Biochemist: What are we trying to bind? The target chain reads: MRQDIIEGVKTKKLKWLRDDRGRLMEILRNDDEVFAGFGQTYVTAVLPGVVKGWHFHQYQDDTFAPISGSVRVGLYDAREHSPTKGAVAEYRLTAEEPFLLQVPRGVVHGFECIGDVEAVVLNIPNRPYNRQNPDELRMDPFKNDIPFKWNATRGG

Structural biologist: It's dTDP-4-dehydrorhamnose 3,5-epimerase, a bacterial enzyme on the route to dTDP-rhamnose, a sugar building block.

Biochemist: And the binder is a 63-residue miniprotein, which starts as: MDFITVILRVSEEEAKRIKKLIKKYNGGKASFTKLSADEYLVRIPFRDNETAVKAFKEAGVLK

Predicted structure:
Amino acid sequence: MRQDIIEGVKTKKLKWLRDDRGRLMEILRNDDEVFAGFGQTYVTAVLPGVVKGWHFHQYQDDTFAPISGSVRVGLYDAREHSPTKGAVAEYRLTAEEPFLLQVPRGVVHGFECIGDVEAVVLNIPNRPYNRQNPDELRMDPFKNDIPFKWNATRGG
Amino acid sequence: MDFITVILRVSEEEAKRIKKLIKKYNGGKASFTKLSADEYLVRIPFRDNETAVKAFKEAGVLK
Repeated sequence: MRQDIIEGVKTKKLKWLRDDRGRLMEILRNDDEVFAGFGQTYVTAVLPGVVKGWHFHQYQDDTFAPISGSVRVGLYDAREHSPTKGAVAEYRLTAEEPFLLQVPRGVVHGFECIGDVEAVVLNIPNRPYNRQNPDELRMDPFKNDIPFKWNATRGG
Repeated sequence: MDFITVILRVSEEEAKRIKKLIKKYNGGKASFTKLSADEYLVRIPFRDNETAVKAFKEAGVLK
């Protein structure tokens, strides 16, 4: 594993295995270098013209995999004591040439659909959802001081 | 295809080093916006995280 532009952000290349019956993609193993624990897994989808974000977590690390379509992922390191505080990166997360993107707690993130087709993203956070006290903090995607602009026209 | 774009505030000296070295990492793609006398916003696309890290380490932006 190598140092990332934003401290603690990691990637792992993924691969579709194909044969005459279909295809399979292994996503995350508990013996992967990037494995940060298992809390839950869920699928989320984003429509053309929409962004989901900006979001960040106090306790949860996220691990995103592209299942279908493509998203533009934005990351902003707002962490008070981070050596990479203030850094912005965007990733092209596409099912056609897939990789995992792991986003540590405190890193502000979001994603918007690329193109005209719904994008589907799997998340494997290392904490389960707490319905009584959800670990999700927000910043307005269109009204903020982050040097990053979404192409989407609506969202949150 | 470029899978990461890095956006950072850098010093004028860091921007100069990036300008000299970036061609070997991504063919010379970079934009520089002067924010003040000693600060630039750079926007640079790369093939992957590893390439971006190598470039910014050589430029002295990363340790």

Structural biologist: Its first strand lies along a target strand running from Ala87 to Thr94, with backbone hydrogen bonds pairing the two. The target's N-terminal loop, Met1 to Ile5, provides a second surface, partly oily, where a binder helix also rests. Everything here is computed, not measured: the poses are models, and each variant rises or falls by how a structure prediction model rates its interface. Whether any of them binds in reality is unknown.

Biochemist: Begin with L41V and E50Q, one in the third strand and one in the second helix.

Structural biologist: Computed binding goes down a long way, so the starting design stays the best so far. Neither position steadily touches the target, before or after. The pose shifts, though, and the binder's Phe3 loses Arg92 while Leu8 loses Ala87. The contacts don't say which mutation is responsible.

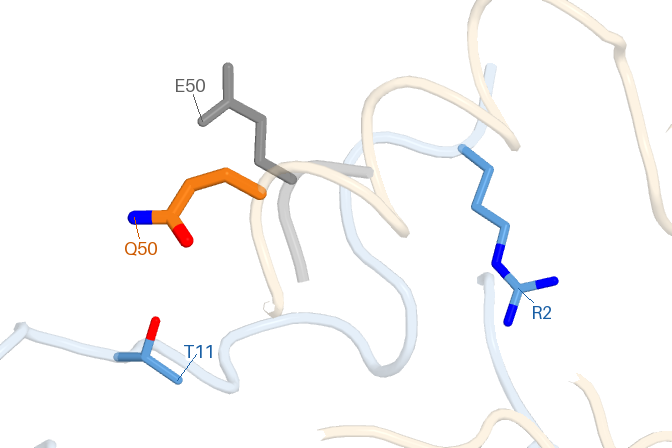
E50Q, with the old side chain in gray, the new one in orange and the target's Arg2 and Thr11 in blue. These views use one predicted model apiece and draw its polar contacts as dashes; the discussion ignores those that don't recur across predictions.

Biochemist: Next is N49E. Asn49 starts the second helix.

Structural biologist: It ranks far worse and is dropped. Asn49 hydrogen-bonds to the target's Tyr91. With Glu49, the model no longer settles on a trustworthy pose. Perhaps a charged acid is a poor stand-in for a neutral amide here.

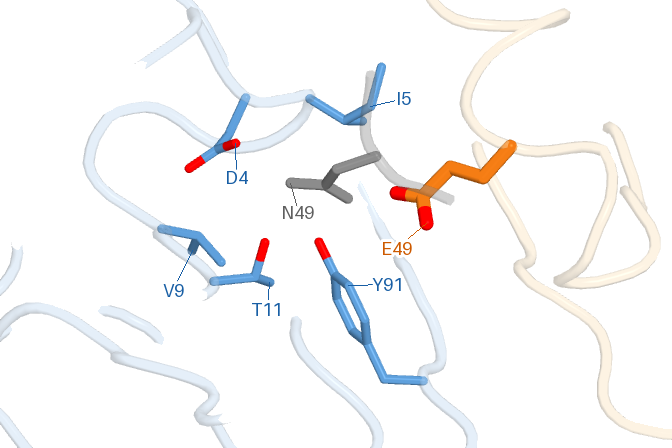
N49E laid onto the earlier design's pose, near the target's Asp4, Ile5, Val9, Thr11 and Tyr91.

Biochemist: V6Y, then, in the middle of the first strand?

Structural biologist: That ranks far worse too, and the best design so far is unchanged. Val6 sits against the target's Ile5. Tyr6 leaves no reliable pose, and its bulk is a likely reason.

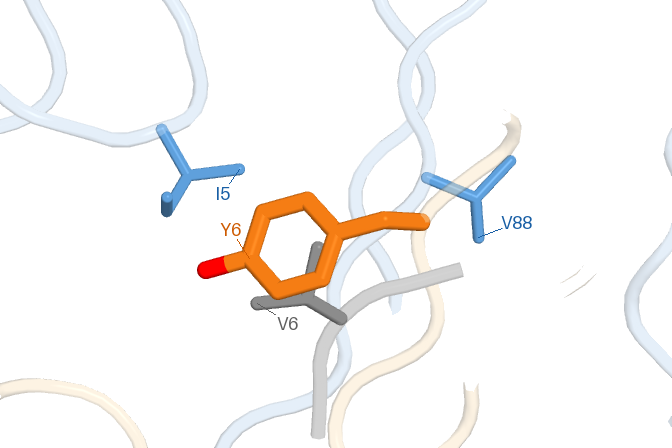
V6Y laid onto the earlier design's pose, near the target's Ile5 and Val88.

Biochemist: What about I4F together with N49T?

Structural biologist: Computed binding drops sharply, and neither mutation is kept. Both original residues meet the target's Tyr91, Ile4 by packing and Asn49 by a hydrogen bond. The predicted pose is now unreliable. Losing the Asn49 amide may contribute, but the pair can't be separated.

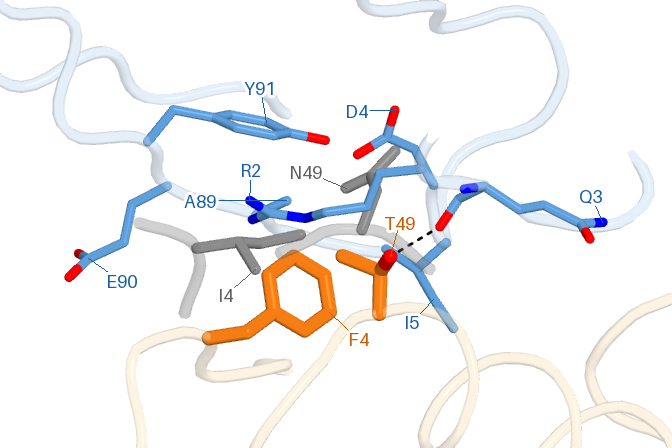
I4F and N49T, with the target's Arg2, Gln3, Asp4, Ile5, Ala89, Glu90 and Tyr91.

Biochemist: The next round pairs T5Y, in the first strand, with V53K, in the second helix.

Structural biologist: It ranks far worse, despite contacts that look richer. Tyr5 keeps Thr5's backbone hydrogen bond and its packing on Glu90, and adds Arg92. Lys53 forms a salt bridge with the target's Asp4 and packs on Ile5, where Val53 made only light contact. Nothing in that list explains the fall. The starting design still leads.

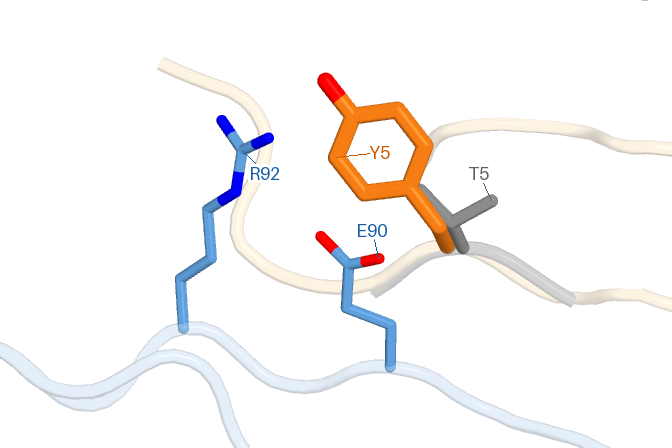
T5Y beside the target's Glu90 and Arg92.

Biochemist: Now F3L, near the start of the first strand.

Structural biologist: Computed binding goes up, and F3L becomes the best design so far. Phe3 packed on the target's Arg92, Thr94, Glu97 and Phe99. Leu3 keeps the backbone hydrogen bond with Arg92 but packs only on Phe99, while the binder's Met1 now reaches Thr94. The smaller side chain may simply leave Met1 more room.

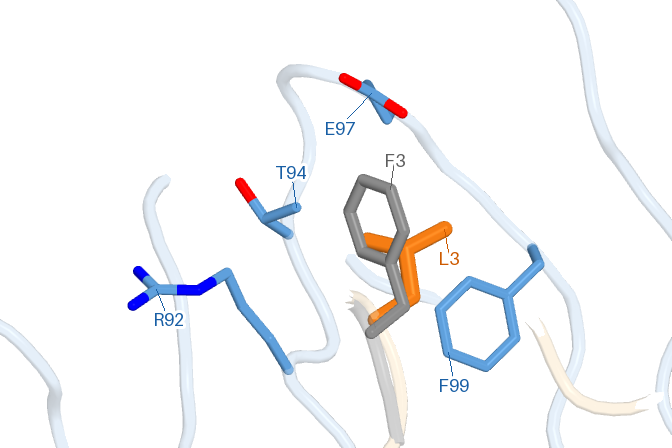
F3L, with the target's Arg92, Thr94, Glu97 and Phe99.

Biochemist: Building on F3L, try a tyrosine at each end: M1Y and L62Y.

Structural biologist: This pair ranks worse, so F3L remains the one to beat. Met1 packs on Arg92, Thr94 and Glu97; Tyr1 keeps the first two and hydrogen-bonds to Glu96. Leu62 packs on Arg2 and Asp4, while Tyr62 moves to Ile5 and Thr84, with a hydrogen bond to Ile5's backbone. Asn49 even gains packing on Thr11 and Tyr91. The contacts don't account for the loss.

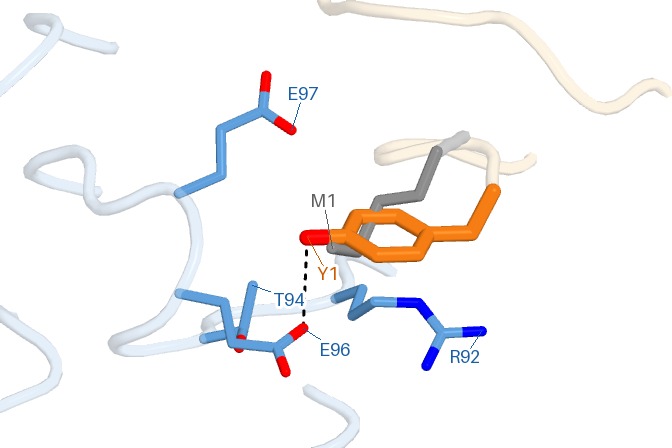
M1Y, with the target's Arg92, Thr94, Glu96 and Glu97.

Biochemist: Back to the middle of the strand with V6K.

Structural biologist: Computed binding falls steeply, and V6K goes no further. Val6 packs on the target's Ile5, and with Lys6 the confident pose disappears. A positive charge is probably a bad match for that oily neighbor.

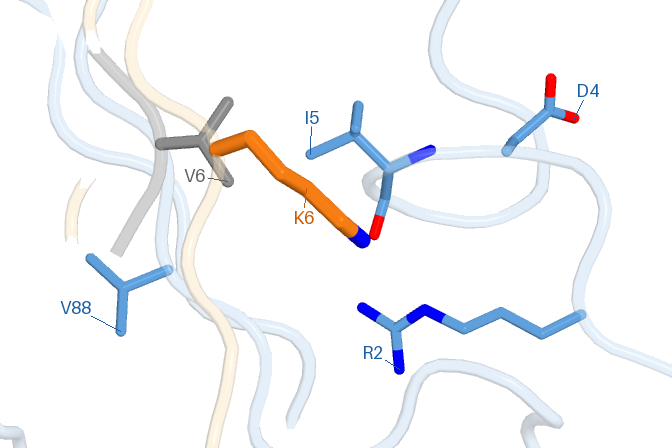
V6K laid onto the earlier design's pose, near the target's Arg2, Asp4, Ile5 and Val88.

Biochemist: And L8E, two residues along?

Structural biologist: Far worse again, with F3L still in front. Leu8 packs on the target's Arg2 and Ala87. One might hope Glu8 would pair with Arg2, but no dependable pose emerges. Putting a charge where an oily side chain met Ala87 may be the problem.

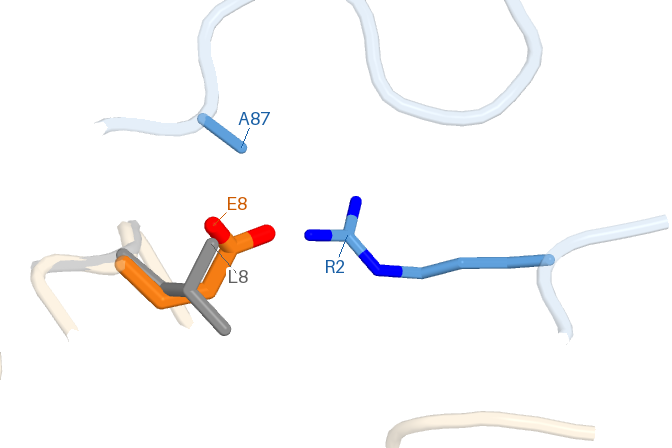
L8E laid onto the earlier design's pose, near the target's Arg2 and Ala87.

Biochemist: Here's a pair facing the target's charged patch: M1D and R47N.

Structural biologist: It ranks far worse and isn't carried forward. Asp1 gains a salt bridge with Arg92 but lies close to Glu97, which is also negative. Meanwhile Asn47 loses the salt bridge that Arg47 made with Glu97, though Leu3 now packs there. Unfavorable charge around Glu97 is a plausible reason, but the two mutations can't be told apart.

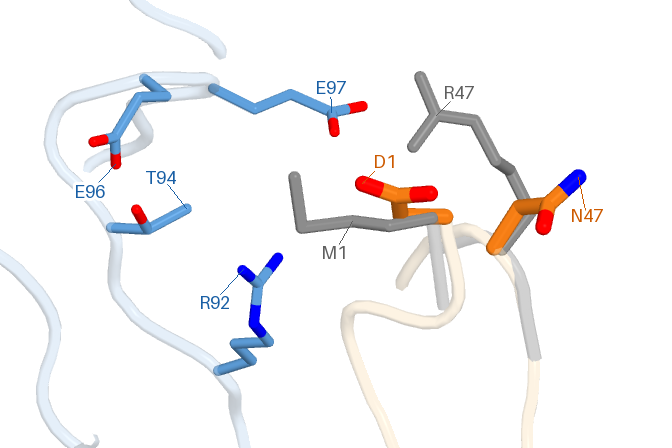
M1D and R47N, with the target's Arg92, Thr94, Glu96 and Glu97.

Biochemist: How about reversing a charge in the third strand, with R43E?

Structural biologist: Computed binding hardly moves, so F3L keeps its place. Arg43 forms a salt bridge with the target's Glu90 but also sits near Arg72, a like charge. Glu43 makes no steady contact. The attraction and repulsion may have been roughly cancelling. Asn49 and Leu62 also pick up packing, on Thr11 and Gln3.

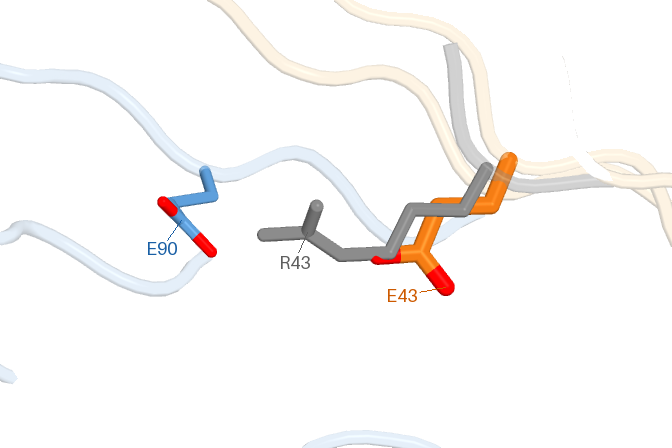
R43E beside the target's Glu90.

Biochemist: Then D2P with L8R.

Structural biologist: That ranks worse, and both are dropped. Asp2 only grazed Arg92, whereas Pro2's backbone hydrogen-bonds to it, as Met1's now does. Asn49 gains packing on Thr11 and Tyr91. Against that, Met1 loses Thr94, and Leu8's packing on Arg2 and Ala87 gives way to Arg8's faint touches on Ile5, Thr84 and Ala87. Losing an oily contact at 8 may matter, though D2P clouds the reading.

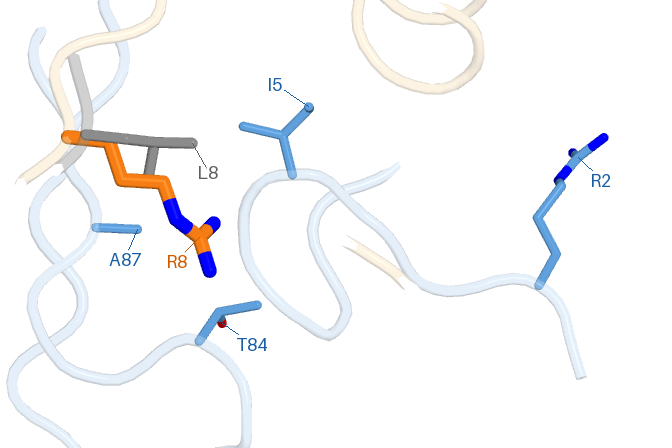
L8R, with the target's Arg2, Ile5, Thr84 and Ala87.

Biochemist: R47M tests position 47 alone.

Structural biologist: It ranks worse, so Arg47 stays. Met47 has no charge to pair with the target's Glu97 and touches nothing steadily. Leu3 packs on Glu97 instead, apparently without making up for the lost salt bridge.

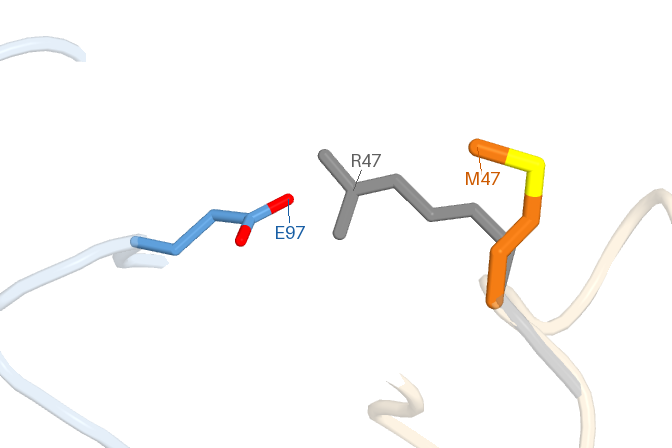
R47M beside the target's Glu97.

Biochemist: And R47G, at the same spot?

Structural biologist: Computed binding goes down much further than with Met47, and F3L still leads. Glycine has no side chain to offer Glu97, and the model loses confidence in the pose. The missing charge fits both results; glycine's extra flexibility may explain the larger drop.

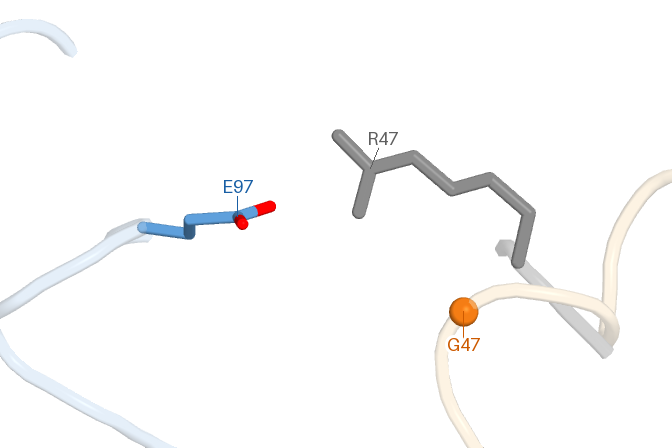
R47G laid onto the earlier design's pose, near the target's Glu97.

Biochemist: Now I7N in the first strand, plus A52L in the second helix.

Structural biologist: Far worse, and neither is kept. Asn7 holds on to Ile7's backbone hydrogen bond and packing with Val88, and Leu52 packs on Ile5 just as Ala52 did. Leu62 adds Ile5, but Asn49 loses its hydrogen bond to Tyr91. That loss may be part of the story; which mutation causes it is unclear.

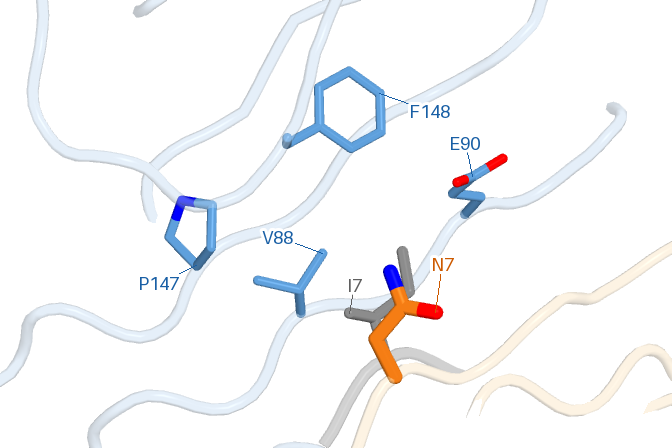
I7N, with the target's Val88, Glu90, Pro147 and Phe148.

Biochemist: Position 50 again, this time E50W.

Structural biologist: It ranks worse, leaving F3L as the best design so far. Neither Glu50 nor Trp50 steadily touches the target. Ile7 gains Phe148 and Leu62 loses Asp4, which doesn't clearly explain the result.

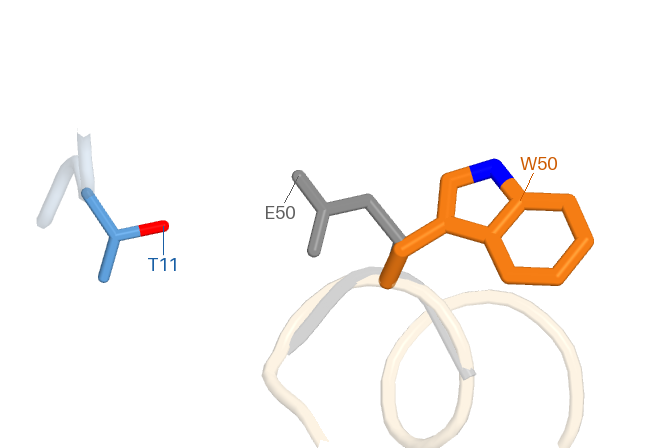
E50W near the target's Thr11.

Biochemist: What if position 43 keeps its positive charge, as R43K?

Structural biologist: There's no real change in rank, and F3L holds. Lys43 drops both the salt bridge with Glu90 and the closeness to Arg72, just as Glu43 did. That again fits a pull and a push of similar size.

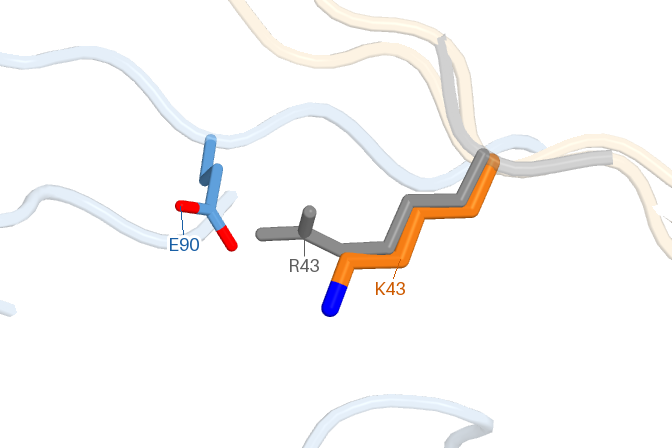
R43K beside the target's Glu90.

Biochemist: V6N and L8Y together?

Structural biologist: Computed binding plunges, and the pair is discarded. Val6's packing on Ile5 and Leu8's on Arg2 and Ala87 give way to a pose the model can't support. Asn6 is polar where the target is oily, a likely handicap, but the blame can't be divided.

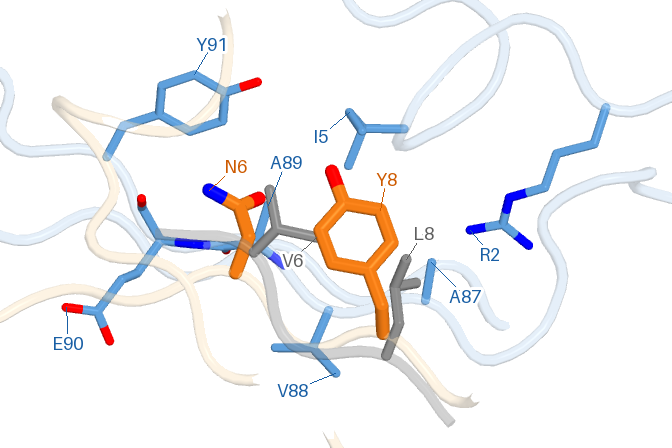
V6N and L8Y laid onto the earlier design's pose, near the target's Arg2, Ile5, Ala87, Val88, Ala89, Glu90 and Tyr91.

Biochemist: Next, I7Q with L62V.

Structural biologist: This ranks far better and replaces F3L alone as the best design so far. Gln7 keeps the backbone hydrogen bond and packing with Val88, and its side chain adds a hydrogen bond to Pro147's backbone. Val62 packs on Arg2, Gln3 and Asp4, one residue more than Leu62. Asn49 gains Thr11, while Ala52 loses Ile5. Gln7's longer polar side chain may be what reaches Pro147, but the two mutations were never separated.

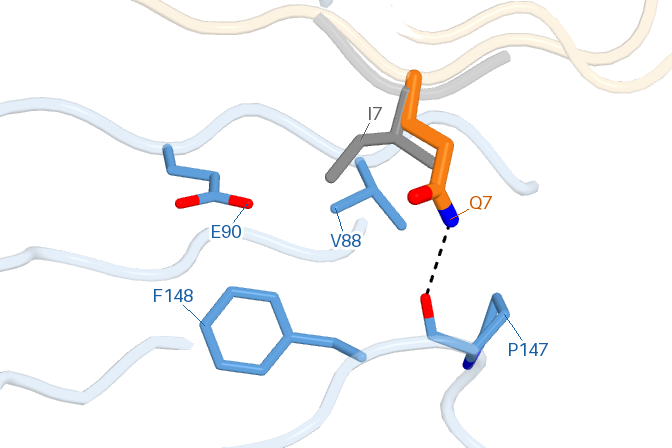
I7Q, with the target's Val88, Glu90, Pro147 and Phe148.

Biochemist: So which design finishes on top?

Structural biologist: That one, carrying F3L, I7Q and L62V. It ranks far better than the start, with a confident predicted interface: MDLITVQLRVSEEEAKRIKKLIKKYNGGKASFTKLSADEYLVRIPFRDNETAVKAFKEAGVVK

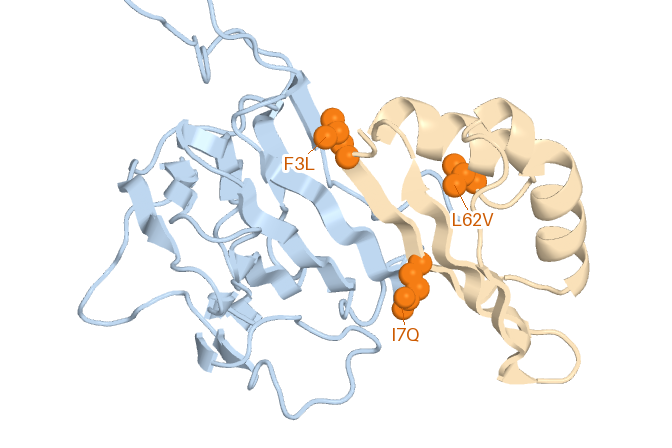
The whole final complex, target in pale blue and binder in pale orange, with the side chains that differ from the start as orange spheres.

Biochemist: What does this target want from a binder, then?

Structural biologist: The predictions favor a strand that pairs with the target's 88 to 92 stretch through its backbone at positions 3, 5 and 7. Leucine beats phenylalanine at 3. Position 6 wants a small oily residue against Ile5: tyrosine and lysine each fail alone. Leucine suits 8, where glutamate fails alone, and arginine and tyrosine sit in losing pairs. Glutamine looks promising at 7, and valine at 62, but only as a pair.

Biochemist: And the polar positions?

Structural biologist: Keep Arg47 for Glu97, since methionine and glycine both cost computed binding. Keep Asn49 near Tyr91; glutamate there ranks far worse. Position 43 is tolerant, so its salt bridge isn't worth much effort. Met1 is the safer choice at the start, though its replacements were tested only in pairs.

Biochemist: What should a designer avoid?

Structural biologist: Charge or bulk at position 6, charge at 8, and negative charge near Glu97. Don't assume residues away from the target are free to change, either: E50W ranks worse without touching it. And don't just count contacts, because some variants gain them and still fall.